Mutations in a minibinder against the CI repressor

Target, the CI repressor from Desulfovibrionaceae (possibly a single domain): MNLPREALRDAGQFEEVYARVMQAAGAETQMDLARRLGIRQSSVSDAKKKRRVPSSWVLSLCIESGWNPRWLLTGEPPRRLVAGGKVSREKIAEESGELMIVAVHSPEICRIGQEWVSPEISRICIPVGYDCPGLLVLPAGEGGFEPHIRRGAYVGIETARASVADGDIYAVLLPEAGLVFRRVFLDIGREALQLRGEDKDAPLLTIPLGQKDARLVGRVAWTLQRL

Starting binder, 83 residues: MSSKERRERRRKKRMLELIAQQLNQQIGIIKLMIMDIEDEMEEDDDDDEEKKERNRKKKKRLQERLQRKEKKYELVKEELKKM

Backbone model:
């Protein structure tokens, strides 16, 4: 990923970057640009004199107007951000230090190496104490895990390899069912993981222990849901 | 390879391409945020020590976030090469 600082500080690229900034801002004059960016016209004149487009102008266009930084700096398409391409402003979490903004990912996940990946679909704010190594946040689908995980809840999943089955609720990836939530118990004698629903009389599902890394996404650490 | 397996492979590839695009754009924005903080720190060399410390901490958090996203981006790119 090469978004070089040099593009903003290279006088040889100034005219091209400035032209795209003017286009993105919908500005025809220096005064138009100043008005659109909420800055003084003298700031625009200063930038032209120095032949440097300030990073703050580019950042504002990206965050507030959805322009792709790569296009602004290099001209490479696409011009606009895709859904999930943005980075949120951190004003709320910045001041208090008690909150953080985290991505919510699609429950359609796959494994690459030792990582679980899926597209970002939204963002939520959580207490910093809810963070953990390998935190993965996703919405509970139709299945849920009533009453603990309702449909539509946000579920915080700890994906770091840690504990064995101890009756905790885990996110488990099943071949045809996709991502589900189950209580997990280690059956050492059968070398398997036992997956149980909330009803203790419900049918038991097992997976071989050798499939653990391919199936066990992580422990459910928390939920955020309306009742 | 069955036609069901081919369809699932194409679906996975499209998903990974979206993830790569999301990460590419997020990385670009975080680099701009770091650059913006660096420019502020160079120009504003006044008496506000609390502001200077806030900026140092903000930059460090962004750098750590950038490193994690770049690592994931490379993993996704490597997987796409295999497909």

The site combined a largely nonpolar helical patch of the target (V58, L59, C62, P69), its loop from R80 to S88, and its surface around I112, V117, P119 and E120. Binder helix 1 ran across all three and met target R5 and R9 with its acidic end, while helix 2 made sparser contact. All structures and effects described here came from computation, and none was measured in an experiment. Each variant was made from and compared with the best design so far, called the template.

1. G28I+K31Q improved predicted binding. G28, lacking a side chain, had only grazed target P69, whereas I28 lay against target L3, P4, P69 and R70. Q31 kept the lysine's hydrogen bond to the backbone of target M1 and added contact with N2 and P4. Binder N24 also gained a hydrogen bond to target R70, although some loop contacts were lost. Filling the space beside the prolines plausibly helped, but neither mutation was tested alone. This variant became the template.

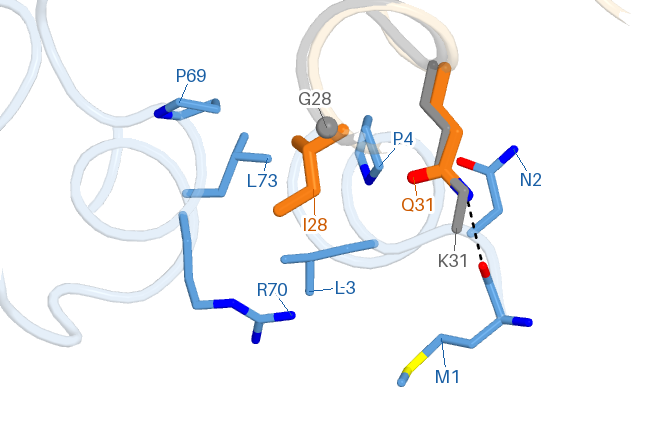
G28I+K31Q near target M1, P4, P69 and R70, with old side chains gray, new ones orange and target residues blue. Throughout, dashed lines are the polar contacts of just the one model drawn; the text goes by what most predictions agree on, which may be fewer bonds.

2. With Q22R, predicted affinity fell. Q22 had hydrogen-bonded to the backbone of target A83 and E120 while resting against G84 and P119. Arginine only brushed A83 and E120, and binder L18 and Q21 lost their hold on target V82. A neutral amide that both donates and accepts hydrogen bonds seemed to fit here better than a long cation.

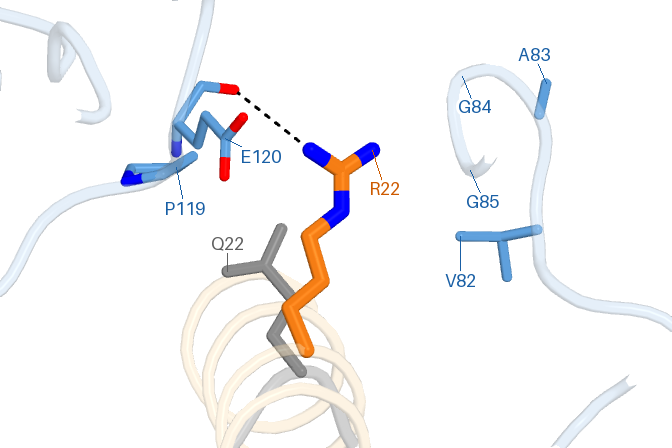
Q22R with target V82, A83, G84, P119 and E120.

3. L18I+Q26E was predicted to bind worse. L18 had leaned on target V82 and P119, which I18 scarcely reached. Q26 had hydrogen-bonded to target E120 and the G84 backbone; E26 formed a salt bridge with target R123 instead, but put its negative charge close to E120. Repulsion, loss of the amide donor and looser packing at position 18 could each have contributed.

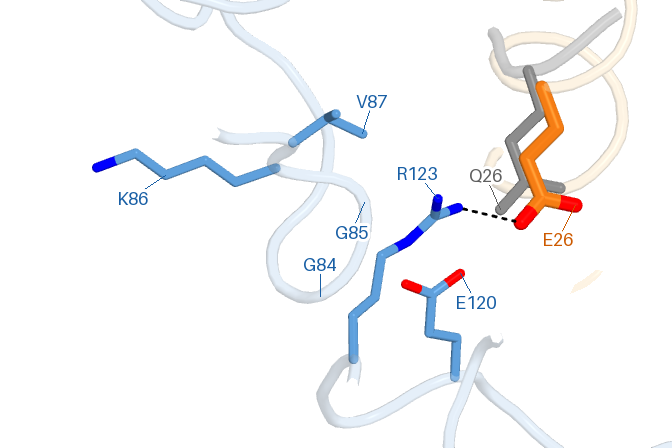
Q26E among target G84, G85, E120 and R123.

4. Q26E+R65Q reduced predicted binding. E26 again exchanged the glutamine's hydrogen bonds for a salt bridge to target R123 and an unfavorable approach to E120. Binder position 65 had only marginal contact before and after. Q26E was common to this variant and the previous one, making it the likelier cause, though it was never isolated.

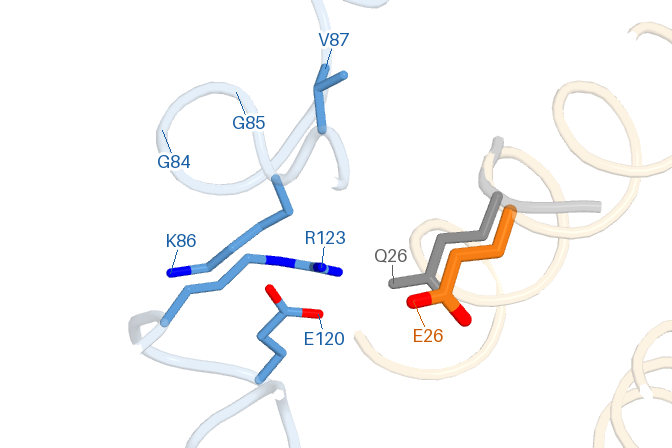
Q26E beside target G84 to V87, E120 and R123.

5. Predicted affinity fell with Q25Y+I30S. Q25 had nestled against target N68, L81 and G85 and hydrogen-bonded to the V82 backbone. Tyrosine touched target P69, L81 and K86 without that bond, and S30 gave up the isoleucine's contact with target V87. Binder L18, Q21 and Q22 also lost contacts with target V82 or A83, suggesting that the loop no longer sat as closely against the helix.

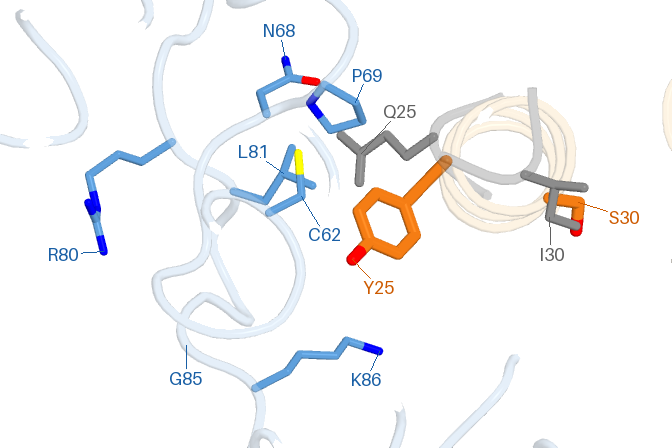
Q25Y+I30S with target N68, P69, L81, G85 and K86.

6. Q25I alone reduced predicted binding. Isoleucine made nonpolar contact with target P69 and L81, but its side chain could not hydrogen-bond to the V82 backbone. The same neighboring contacts with V82 and A83 disappeared as in variant 5. The glutamine amide therefore appeared to hold the loop where other binder residues could reach it.

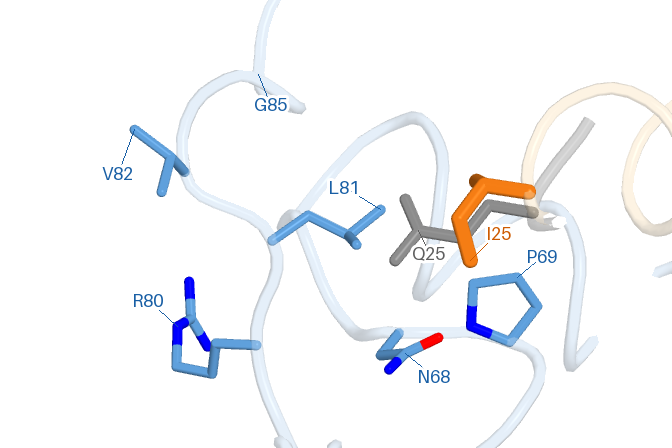
Q25I near target N68, P69, L81 and V82.

7. Q26H+Q31I was predicted to bind worse than the template. H26 hydrogen-bonded to target E120 and R123 but lacked the glutamine's contacts with G84, G85 and V87. I31 stayed against target P4 while losing N2 and the bond to the M1 backbone. Both mutations removed hydrogen bonding to the target's main chain, so either could have been responsible.

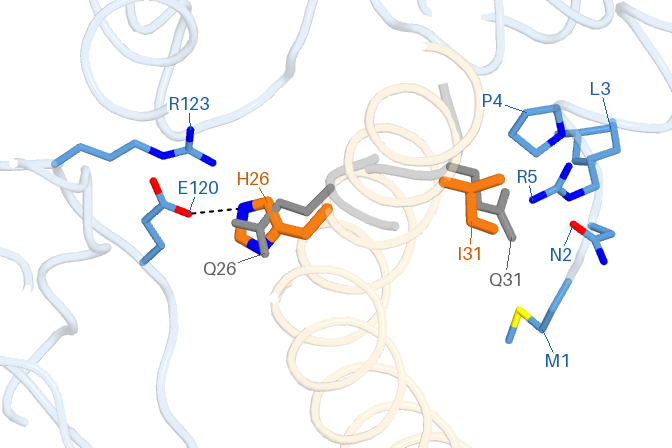
Q26H+Q31I with target M1, N2, P4, E120 and R123.

8. D39P left predicted binding essentially unchanged. The salt bridge from D39 to target R9 vanished, and proline made no lasting contact. Binder E38 paired with R9 instead, which may have offset the loss. The mutation was not carried forward.

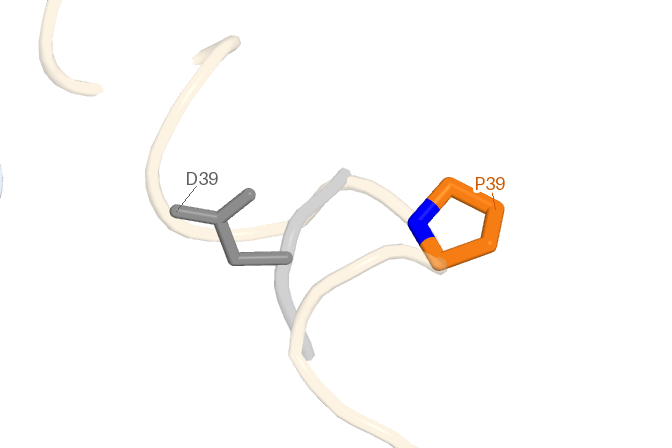
D39P, with the old binder superimposed on the new pose.

9. With K4E+I29R, predicted binding was reduced. Binder position 4 had no stable contact in either form. I29 had been tucked among target C62, P69, K86 and V87; arginine lost that packing and came near the similarly charged target R123. Placing a charge at this largely nonpolar spot was the more probable cause.

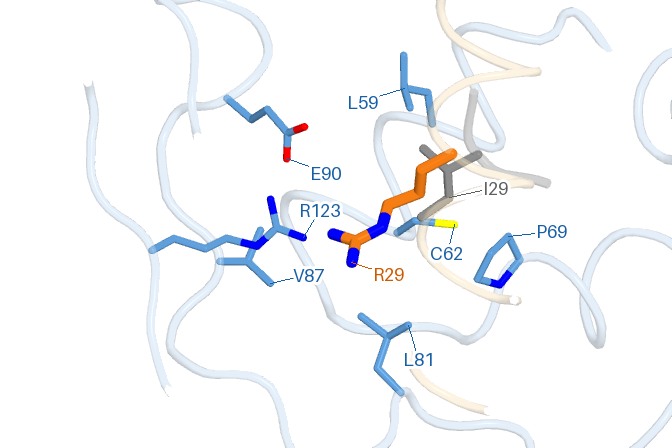
I29R amid target C62, P69, V87 and R123.

10. M15L+R61S made no appreciable difference to predicted affinity. Leucine covered target E108, C110 and P119 just as methionine had, suggesting that either hydrophobic side chain could serve. R61 had only skimmed target E94, so serine had little to lose. The template was retained.

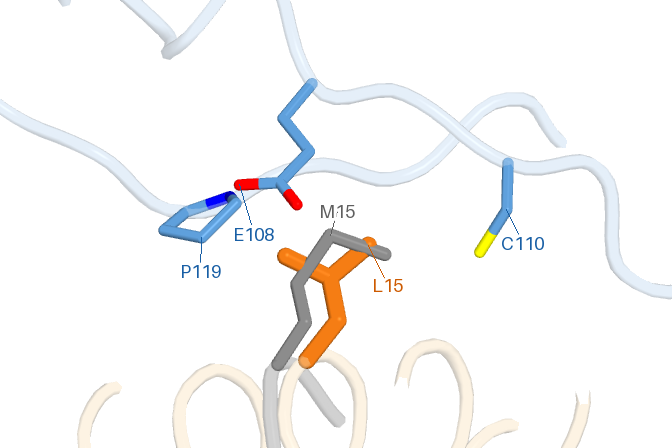
M15L with target E108, C110 and P119.

11. Predicted affinity fell sharply with R11Y+Q25K. Y11 replaced the arginine's salt bridge to target E108 with a hydrogen bond. K25 touched target P69 and L81 but, like tyrosine and isoleucine, lost the V82 backbone bond, and the neighboring loop contacts went too. Release of the loop probably mattered again, and the missing salt bridge or the lysine's charge may have added to the cost.

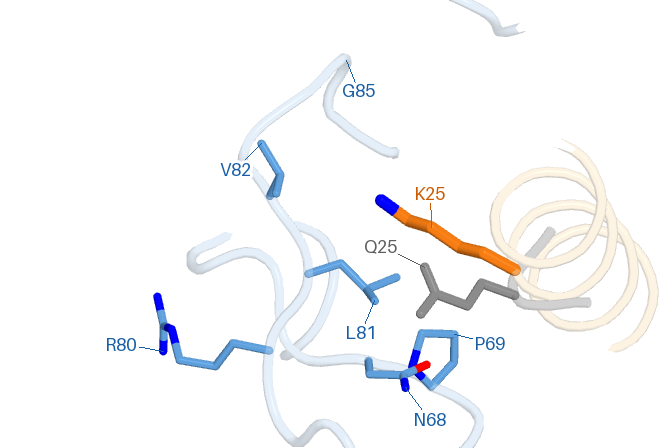
Q25K beside target N68, P69, L81 and V82.

12. Q22L was predicted to bind worse. Leucine rested on target V82 but could not reproduce the glutamine's bonds to the backbone of A83 and E120. New salt bridges elsewhere, including binder D36 to target K91, did not make up the difference. Together with Q22R, this pointed to the amide's hydrogen bonding as the useful feature.

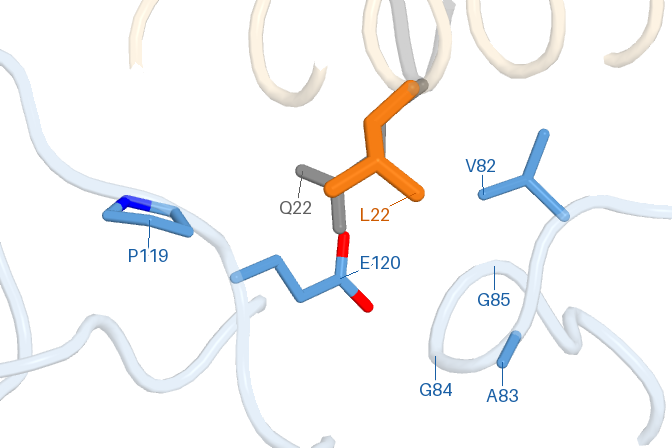
Q22L near target V82, A83, P119 and E120.

13. I29V+E38F greatly reduced predicted binding. Valine, one carbon smaller, lost the isoleucine's packing and only grazed target L59 and P69. F38 gave up the salt bridge to target R5 for a faint contact with R9. Binder contacts with target V82 and A83 were lost as well. An underfilled nonpolar patch and a missing charge pair may have compounded each other, but their shares could not be separated.

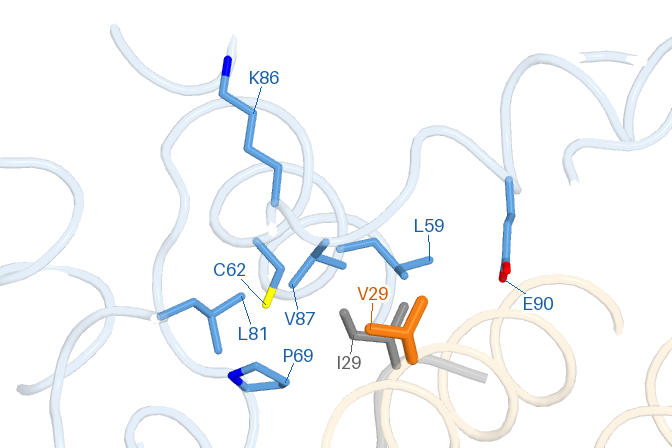
I29V among target L59, C62, P69 and V87.

14. With R65E, predicted affinity rose. This helix 2 residue remained peripheral, brushing target V87 and E90 as arginine, and S88 and R89 as glutamate. Elsewhere, binder Q26 gained hydrogen bonds to the backbone of target G85 and K86, and binder R61 formed a salt bridge with target E94. The residue's own contacts did not explain the gain, although a negative charge near R89 may have helped the loop settle. This variant became the template.

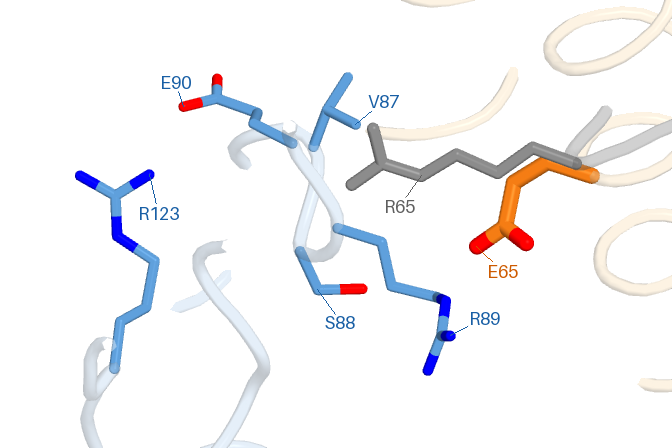
R65E with target V87, S88, R89 and E90.

15. Predicted binding was about the same after Q21M+I37T. Methionine met target V82 as glutamine had, so an amide seemed unnecessary there. Binder position 37 made no persistent contact with either side chain. Binder K71 gained a salt bridge to target E115, while binder D36 lost its hydrogen bond to target S55. Neither mutation was kept.

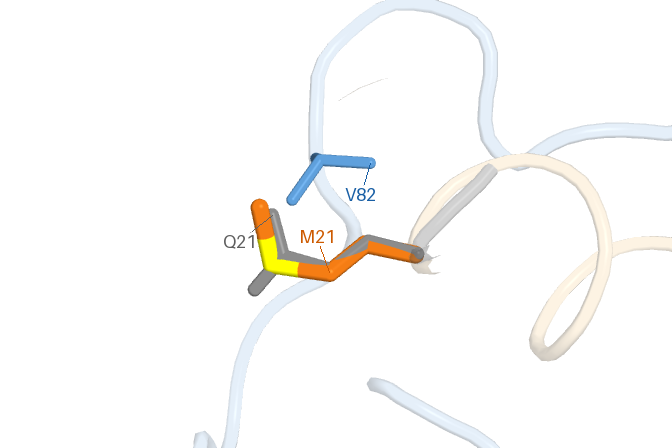
Q21M beside target V82.

The best design was variant 14, carrying G28I+K31Q+R65E, and it was predicted to bind far better than the starting binder.

Final sequence: MSSKERRERRRKKRMLELIAQQLNQQIIIIQLMIMDIEDEMEEDDDDDEEKKERNRKKKKRLQEELQRKEKKYELVKEELKKM

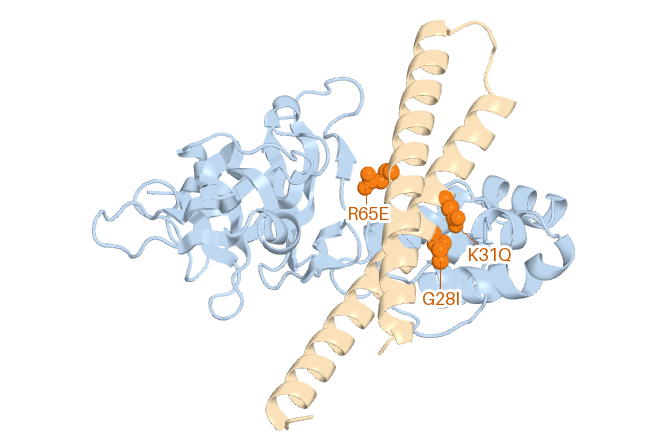
The final complex, with the target pale blue, the binder pale orange and the G28I, K31Q and R65E side chains as orange spheres.

Against this target, the predictions favored a helix that combined hydrogen bonds to the target's backbone with close nonpolar packing. Binder Q22, Q25 and Q26 held the target loop from V82 to K86, along with E120, and every variant replacing one of these glutamines lowered predicted affinity. Isoleucine was favored at binder positions 28 and 29, against target P69, together with Q31 at the target's N terminus, although these positions were only tested in pairs of mutations. Binder L18, I19, L32, M33 and M35 extended the nonpolar face, and position 15 accepted methionine or leucine.

At the edges, the favored design paired binder R11 with target E108, offered acidic side chains to target R5 and R9, and had glutamate rather than arginine at binder position 65. Binder positions 21, 37, 39 and 61 tolerated the mutations tried. The predictions argued against trading the loop-binding amides for hydrophobic or charged groups, placing an acid beside target E120, or putting a smaller or positively charged side chain at binder position 29.